# Fitting a minibinder to the lipoprotein Blc

A loop phenylalanine, approached by two helices of the starting binder, is the most distinctive residue of this site. It belongs to our target, outer membrane lipoprotein Blc from Methylophilaceae. All structures here are predicted, and every verdict on binding is computed from them rather than measured.

Target sequence: MKVKKIWLLALFLLCSCMGAPDNVKIVEGVDAKQYIGTWYEIARLDHSFERGLDNVTHHYELKEDGGIKVTNKGYNRKAEKWNTEDGNAYFLEEPNTDKTYIGKLKVSFFGQFYGAYNIIALDKVYYNYVMICGPNKDYLWILSRTPELTYPIKQHLVSQANELGFAIDQLIYVNQNPDIPNYEAGQHVIKKKSE

Starting minibinder, 87 residues in three helices: SEEEAERIMEELVEAYNAYEELARRVVEAAERGDEEEAERLLAELREFRRELLAELEYFDRTYDKGPGQAYMIKLMIDVLREQEAAE

Modelled complex:
Amino acid sequence: MKVKKIWLLALFLLCSCMGAPDNVKIVEGVDAKQYIGTWYEIARLDHSFERGLDNVTHHYELKEDGGIKVTNKGYNRKAEKWNTEDGNAYFLEEPNTDKTYIGKLKVSFFGQFYGAYNIIALDKVYYNYVMICGPNKDYLWILSRTPELTYPIKQHLVSQANELGFAIDQLIYVNQNPDIPNYEAGQHVIKKKSE
Amino acid sequence: SEEEAERIMEELVEAYNAYEELARRVVEAAERGDEEEAERLLAELREFRRELLAELEYFDRTYDKGPGQAYMIKLMIDVLREQEAAE
């Protein structure tokens, strides 16, 4: 009977762009109003899909439908140009009665295709740092409100990622240098002359 | 061109969604024990996946895209390759 073989194959067809890696804990109690604003990308895995961009930022704004408008910016050093990219993110679960969320989101940067956005570490007191992963351990980001994280915080986050089985040896540390044309530091604007 | 890239990306997303629907039909046939239908749909799925992977990989290496769009394309490729490897 081939039915058991078909069942085994069907189980593999349940892989998706959504979900979370095994053994990661999704952060709970996320206050979306404190999560919005600008985040500097400090480190990432899988640098193959970021095309030599420096000064990468992720900017979040609350939308009326309960979602988050995402604006990514990065400086393409080779082209000497800023790239801007728009996306949308949504929490997968309704907020708790205290208006906080489970940190499991979906994000899209094109059309109606969504990928996982899982908050797996977060500074819930000051919202100064966050670590996010995709649906598996090939996708990891470390973000900060400032262009640099202090060494102790950075080492703590990287150590957590290592314990969870992410390939920290492959982390790319993003160049966050204000000495580039038309630099704008999140809500901490360093003189930008249109001018 | 950026207009061509956007149109192709839109077509790829539609194709990926069609692939997922076909995969759901395979799972449903297997769950109800319809071996003949499950095998027929699986053969169809494999053909679709092979062509979709080729198109996704071509787009990924040929067209400029932002990091978020690159993430989306890589996710599609990774899921499809993982399913292919399981066979």
């Amino acid at each position: 009977m081939k039915v058991k073989k078909i069942w085994l194959l069907a189980l593999f067809l349940l892989c998706s762009c959504m979900g979370a890696p095994d053994n990661v804990k999704i952060v709970e109690g996320v206050d979306a109003k404190q999560y919005i604003g600008t985040w500097y990308e400090i480190a990432r895995l899988d640098h193959s899909f970021e095309r030599g961009l420096d000064n990468v930022t992720h900017h979040y704004e609350l939308k009326e439908d309960g979602g988050i408008k995402v604006t990514n910016k990065g400086y393409n050093r080779k082209a000497e140009k800023w790239n801007t990219e728009d996306g949308n993110a949504y929490f997968l679960e309704e907020p708790n009665t205290d208006k906080t969320y489970i940190g499991k989101l979906k994000v899209s940067f094109f059309g109606q295709f969504y990928g996982a956005y899982n908050i797996i570490a977060l500074d819930k007191v000051y919202y100064n740092y966050v670590m996010i992963c995709g649906p598996n351990k090939d996708y990891l980001w470390i973000l900060s409100r400032t262009p640099e994280l202090t060494y102790p915080i950075k080492q703590h986050l990287v150590s957590q990622a290592n314990e969870l089985g992410f390939a920290i040896d492959q982390l790319i540390y993003v160049n966050q240098n204000p000495d580039i044309p038309n630099y704008e530091a999140g809500q901490h604007v360093i003189k930008k002359k249109s001018e | 061109s950026e207009e061509e890239a956007e149109r192709i990306m839109e077509e790829l997303v539609e194709a990926y969604n069609a692939y997922e629907e076909l995969a759901r039909r395979v799972v449903e046939a297997a769950e109800r024990g319809d071996e003949e239908e499950a095998e027929r749909l699986l053969a169809e799925l494999r053909e679709f996946r092979r062509e979709l992977l080729a198109e996704l990989e071509y787009f990924d290496r040929t067209y400029d895209k932002g990091p978020g769009q690159a993430y989306m394309i890589k996710l599609m490729i990774d899921v499809l390759r993982e399913q292919e490897a399981a066979e």

That phenylalanine is the target's Phe113, which forms an aromatic surface with Phe49, Phe109, Phe110 and Tyr139. Binder helices 1 and 3 lie against this surface, and all three binder helices meet the target's largely hydrophobic N-terminal helix.

## M72A

Binder Met72, in helix 3, rests against target Phe109 and Phe113. Could M72A give the binder a tighter hold on the target?

Result: Yes, a much tighter hold is predicted, and this candidate becomes the working design. Ala72 touches only Phe113. Binder Tyr71 now reaches Phe109 and Phe113, although it leaves target Tyr139, and hydrogen bonds to target Glu85 and Ala116 disappear. The small methyl group probably lets helix 3 settle against the rings.

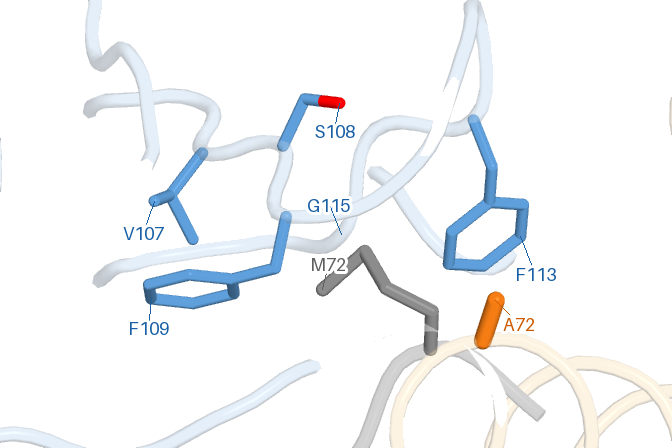
M72A, with the old side chain gray, the new one orange, and target residues including Phe109 and Phe113 blue. These views use one predicted model apiece and draw its polar contacts as dashes; some don't hold up in repeat predictions, and the text doesn't count them.

## M9R

Binder Met9, in helix 1, lies against target Phe110. Can M9R be regarded as beneficial for engagement of the target?

Result: No, it is predicted to be detrimental, so Met9 stays. Arginine still meets Phe110, but the binder shifts, regaining hydrogen bonds to target Glu85 and Ala116 while its own Glu6 and Glu10 leave Phe110. A charged group may suit this nonpolar ring less well than methionine does.

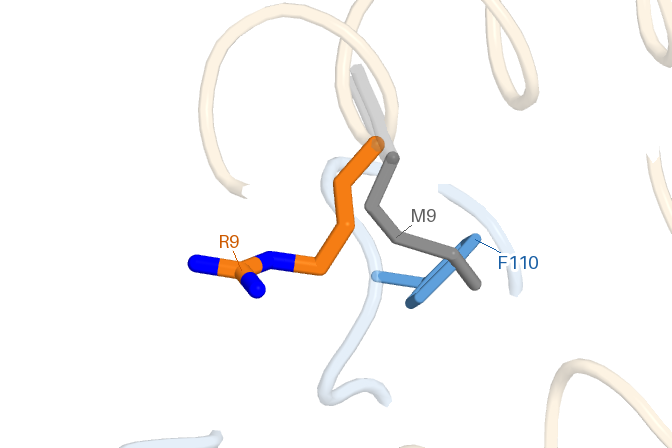
M9R beside target Phe110, with the old binder laid onto the new pose.

## L75V

Binder Leu75, in helix 3, contacts target Phe113, Pro135 and Tyr139. Is the L75V candidate better, worse, or the same as the working design for binding the target?

Result: Better in the prediction, and L75V is carried forward. Valine keeps Phe113 and Tyr139 but gives up Pro135, and binder Gln83 loses a hydrogen bond to the backbone of target Cys15. A shorter hydrophobic side chain may fit more easily, though these losses alone do not explain the gain.

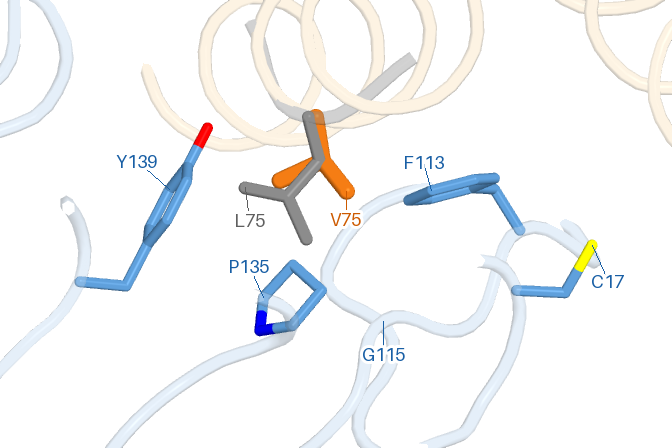
L75V among target Phe113, Pro135 and Tyr139.

## E35D

Binder Glu35, in helix 2, touches Val3 near the target's N-terminus. Could E35D tighten the binder's hold?

Result: No, the modelled hold stays similar, and Glu35 remains. Aspartate keeps the charge but is one carbon shorter and makes no lasting contact with the target. The contact with Val3 therefore seems to contribute little.

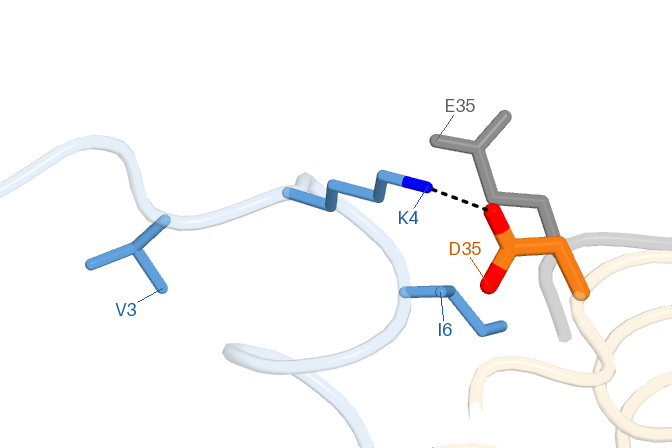
E35D near target Val3, Lys4 and Ile6.

## E20M and Q69F

Binder Glu20, in helix 1, meets target Cys17, while binder Gln69, in helix 3, meets target Phe110. Can E20M with Q69F be regarded as beneficial for engagement?

Result: No, the pair is computed to be detrimental, and neither is kept. Both new side chains retain the old partners, while binder Val79 loses target Ser16. The added hydrophobicity brings no new partners, and we cannot tell which mutation causes the decline.

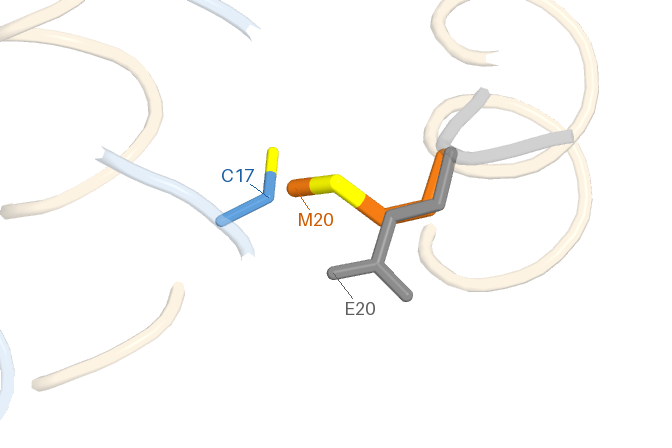
E20M beside target Cys17.

## A70V and Q83W

In binder helix 3, Ala70 touches target Phe49, and Gln83 touches target Leu13 and Ser16. Is a candidate with A70V and Q83W better, worse, or the same for binding?

Result: Worse, by prediction, so the working design stands. Val70 adds target Ser48, whereas Trp83 keeps only Leu13. In binder helix 2, Glu39 and Leu45 lose target Ile6 and Leu13, respectively. Extra bulk may disturb the fit against the target's helix, but either mutation could be responsible.

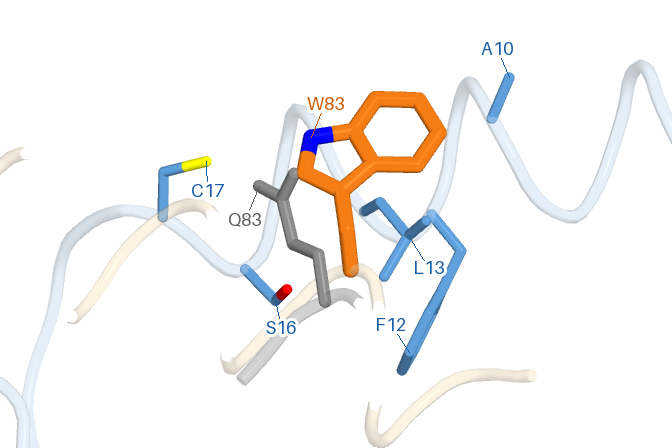
Q83W near target Phe12, Leu13 and Ser16.

## E10M and E82I

Binder Glu10, in helix 1, leans on target Phe110, and binder Glu82, in helix 3, hydrogen-bonds to target Asn136. Could E10M with E82I give a tighter hold?

Result: No, the expected hold is similar, and both glutamates stay. Met10 still touches Phe110, Ile82 replaces the hydrogen bond with packing against target Phe12 and Asn136, and binder Val79 loses target Ser16. Gains and losses may cancel, or each mutation may matter little.

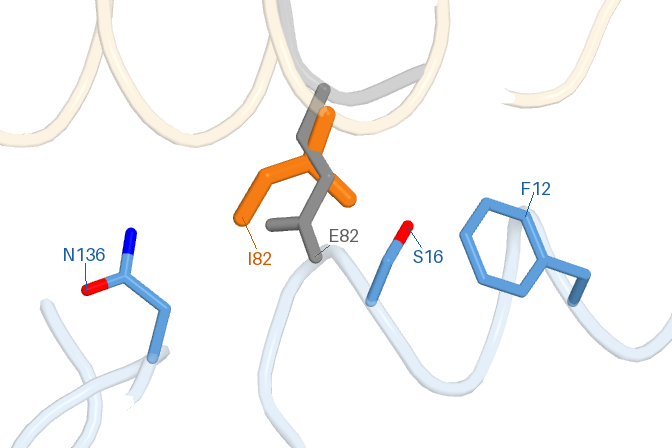
E82I with target Phe12, Ser16 and Asn136.

## Y71F

Binder Tyr71, in helix 3, sits among target Phe49, Phe109 and Phe113. Can Y71F, which removes its hydroxyl, be considered beneficial?

Result: No, it is detrimental to predicted binding, and tyrosine is retained. Phe71 keeps Phe49 and Phe109 but exchanges Phe113 for target Val107. The hydroxyl may help orient the ring toward Phe113, although it shows no hydrogen bond to the target in the working design.

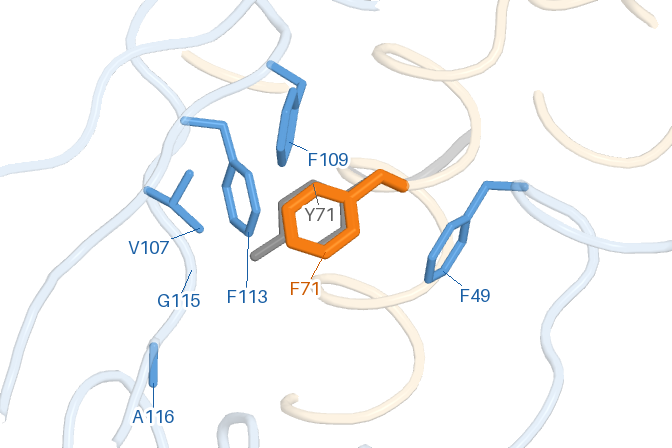
Y71F among target Phe49, Val107, Phe109 and Phe113.

## Q69I

Binder Gln69 lies against target Phe110 near the start of helix 3. Does Q69I make binding better, worse, or the same?

Result: About the same in the model, so Gln69 stays. Isoleucine maintains the Phe110 contact, and binder Val75 picks up target Cys17. Glutamine's own carbon chain may already supply the packing that is useful here.

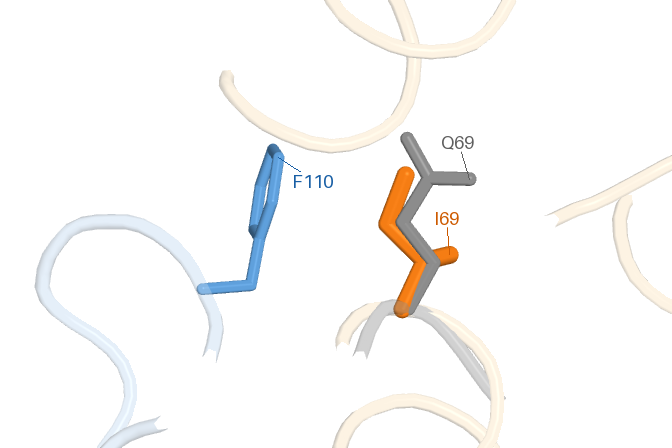
Q69I beside target Phe110.

## M9L and E20Q

In binder helix 1, Met9 contacts target Phe110, and Glu20 contacts target Cys17. Could M9L with E20Q strengthen the hold on the target?

Result: Yes, a tighter hold is predicted, and both mutations enter the working design. Each keeps its partner, while binder Val79 loses target Ser16, so the contacts do not explain the improvement. Leucine is less flexible than methionine, and glutamine removes a charge beside a hydrophobic helix. Either could help, but neither is tested alone.

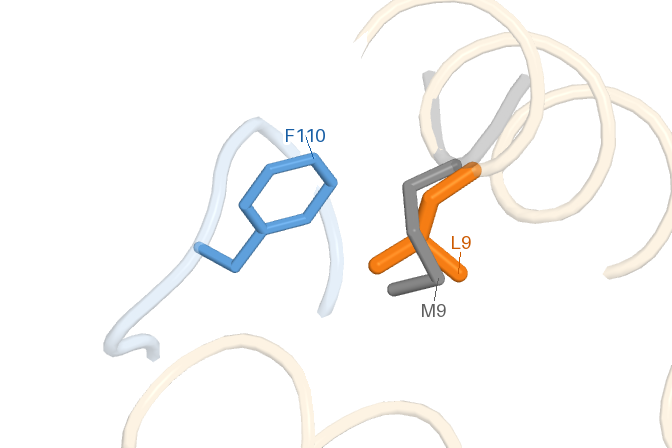
M9L beside target Phe110.

## A72M

Binder Ala72 faces target Phe113 from helix 3. Can A72M, restoring the original residue in this altered setting, be regarded as beneficial?

Result: No, it is predicted to be highly detrimental, and alanine stays. Methionine reaches target Phe109, Phe110 and Phe113, and binder Lys74 gains a hydrogen bond to target Tyr139. However, binder Tyr71 loses Phe113, and binder Glu6 and Val13 lose Phe110. The larger side chain appears to gain its contacts at its neighbours' expense.

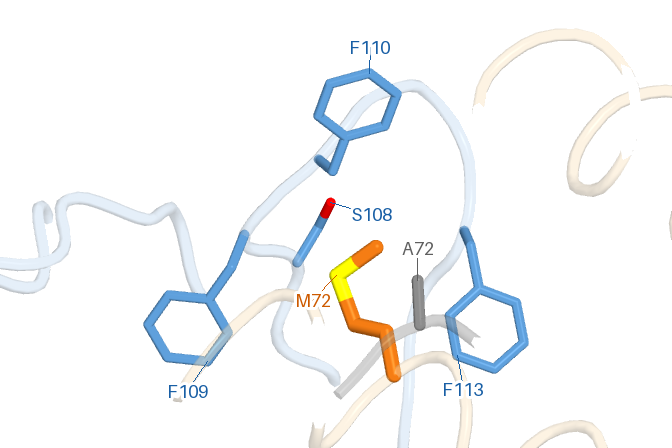
A72M among target Phe109, Phe110 and Phe113.

## A72K

The methyl group of binder Ala72 rests on target Phe113. Is the A72K candidate better, worse, or the same as the working design?

Result: Far worse for predicted binding, and it is set aside. The binder cannot be placed reliably on the target, so there are no new contacts to interpret. Lysine probably crowds the aromatic rings and puts a charge where water has little access.

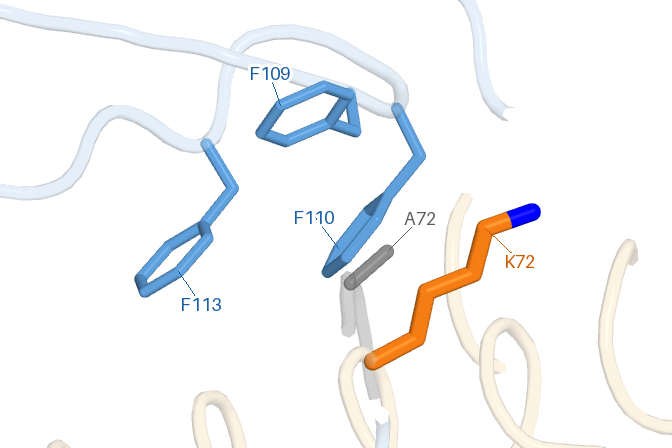
A72K with target Phe109, Phe110 and Phe113.

## E6R

Binder Glu6, early in helix 1, touches target Phe110. Could reversing its charge with E6R give a tighter hold?

Result: No, the computed hold stays similar, and Glu6 is kept. Arginine also lies against Phe110. Both residues can plausibly offer the ring a carbon chain while leaving their charged tips in water.

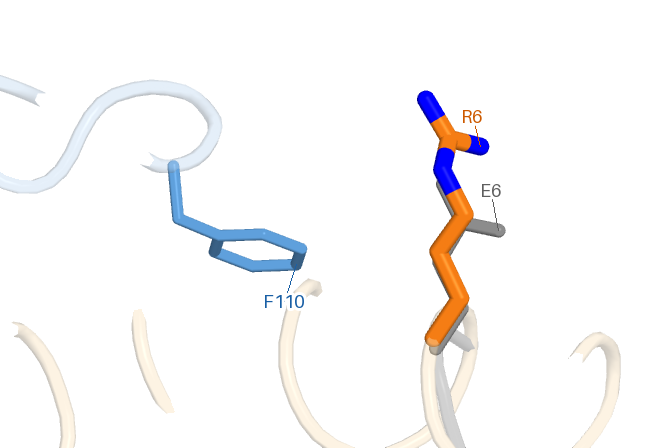
E6R beside target Phe110.

## V79I

Binder Val79, in helix 3, meets target Pro135. Can V79I be regarded as beneficial for engagement?

Result: No, it is predicted to be inconsequential, and valine remains. Isoleucine touches the same proline and finds no further partner. There seems to be room for an extra carbon but little reward for it.

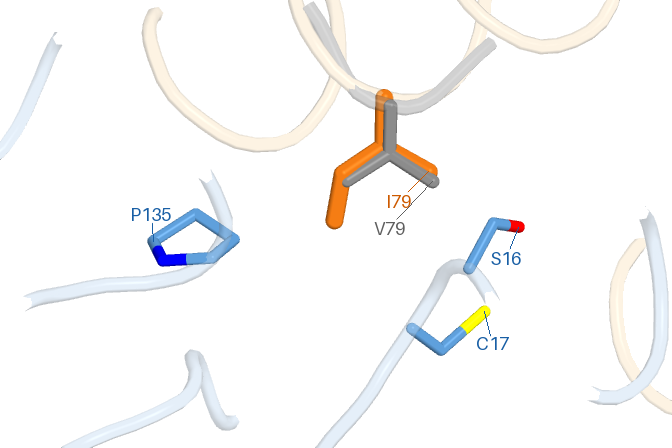
V79I near target Ser16, Cys17 and Pro135.

## A72D and V75S

Binder Ala72 and Val75, a turn apart in helix 3, both touch target Phe113, and Val75 also touches target Tyr139. Do A72D and V75S together leave binding better, worse, or the same?

Result: Far worse in the prediction, and neither is adopted. No dependable arrangement of the complex emerges. Burying a carboxylate and a hydroxyl against nonpolar rings is probably costly, though their separate effects are unknown.

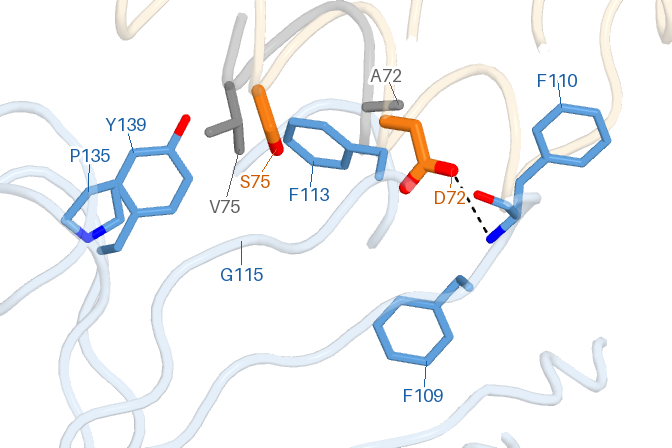
A72D and V75S with target Phe109, Phe113 and Tyr139.

## V27M

Binder Val27, in helix 1, contacts Ala10 and Leu14 of the target's N-terminal helix. Could V27M give the binder a firmer hold?

Result: No, a similar hold is expected, so Val27 stays. Methionine adds target Trp7 and Leu11, and binder Ala23, Val26 and Ala30 also gain contacts along that helix. Meanwhile, binder Glu39 and Leu45 lose theirs. The packing seems to be redistributed from helix 2 to helix 1 with no net benefit.

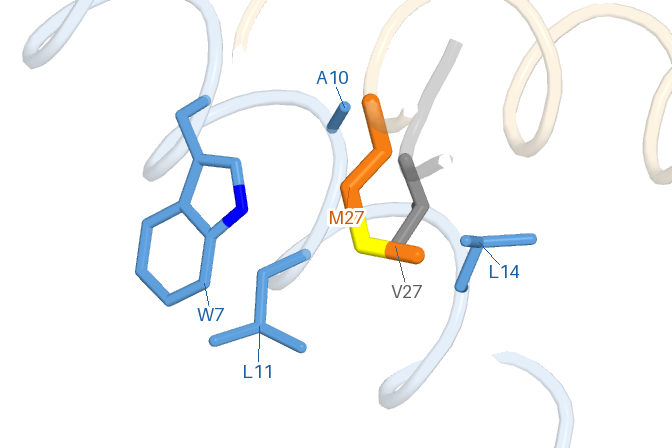
V27M with target Trp7, Ala10, Leu11 and Leu14.

## L9H

Binder Leu9, in helix 1, sits against target Phe110. Can L9H be considered beneficial for engaging the target?

Result: No, it is strongly detrimental in the model, and leucine is retained. Histidine still touches Phe110, but binder Glu10 and Val13 lose that ring, and binder Asn17 loses its hydrogen bond to the backbone of target Gln112. A new contact between binder Ala23 and target Leu13 does not compensate. As with arginine, a polar side chain here appears to unsettle the surrounding packing.

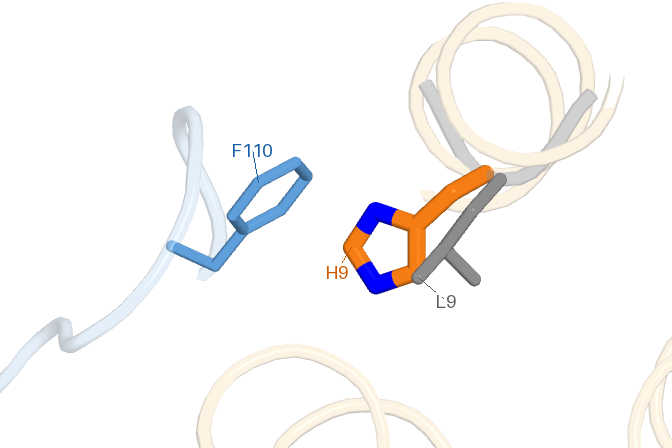
L9H beside target Phe110.

## V27L

We return to binder Val27 and its partners, target Ala10 and Leu14. Is the V27L candidate better, worse, or the same for binding?

Result: About the same, as computed, and the working design is unchanged. Leucine adds target Trp7 and Leu11, and nearby helix 1 residues gain contacts, while binder Leu45 loses target Leu13. As with methionine, longer reach seems to offer no advantage over valine.

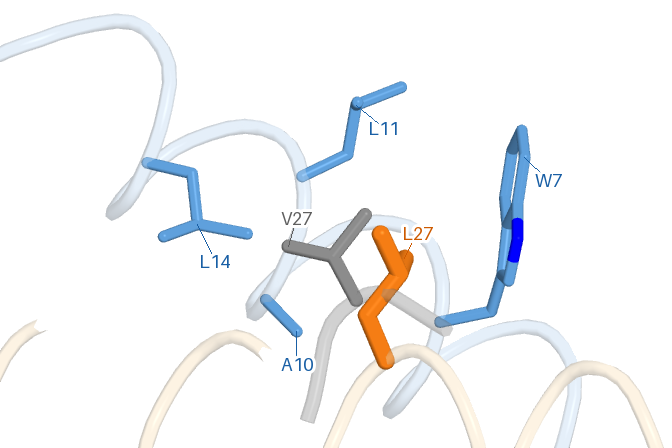
V27L with target Trp7, Ala10, Leu11 and Leu14.

## The design and what this target wants

The best design overall carries M9L, E20Q, M72A and L75V. It is predicted to bind far better than the starting design, and its interface is modelled with confidence.

Final sequence: SEEEAERILEELVEAYNAYQELARRVVEAAERGDEEEAERLLAELREFRRELLAELEYFDRTYDKGPGQAYAIKVMIDVLREQEAAE

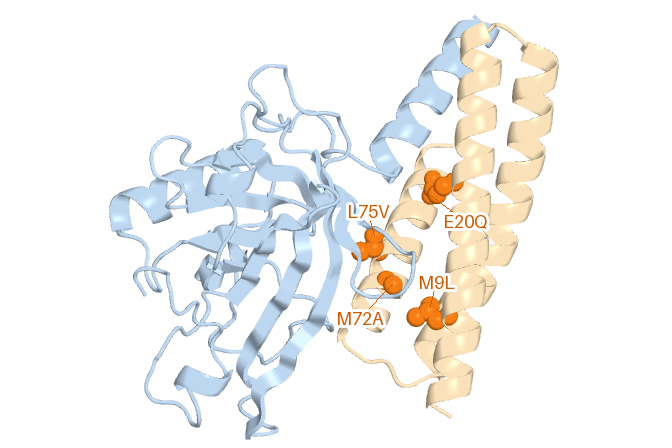
The whole final complex, with the target pale blue, the binder pale orange, and side chains that differ from the start as orange spheres.

The predictions favor a close, uncrowded fit of binder helix 3 against target Phe113 and its aromatic neighbours. Binder position 72 shows the clearest preference, with alanine far ahead of methionine or lysine. Compact, hydrophobic valine is preferred to leucine at 75, and tyrosine is preferred to phenylalanine at 71, where it spans target Phe49, Phe109 and Phe113.

On binder helix 1, the predictions favor a nonpolar, nonaromatic side chain at position 9 against target Phe110, and the best combination tried pairs Leu9 with Gln20. The single substitutions at binder positions 6, 27, 35, 69 and 79 make little predicted difference, even when they add contacts.

The predictions argue against bulk or charge at binder position 72 and against arginine or histidine at 9. They also disfavor, as pairs, E20M with Q69F, A70V with Q83W, and A72D with V75S. On this aromatic surface, they favor side chains that leave their neighbours room to pack.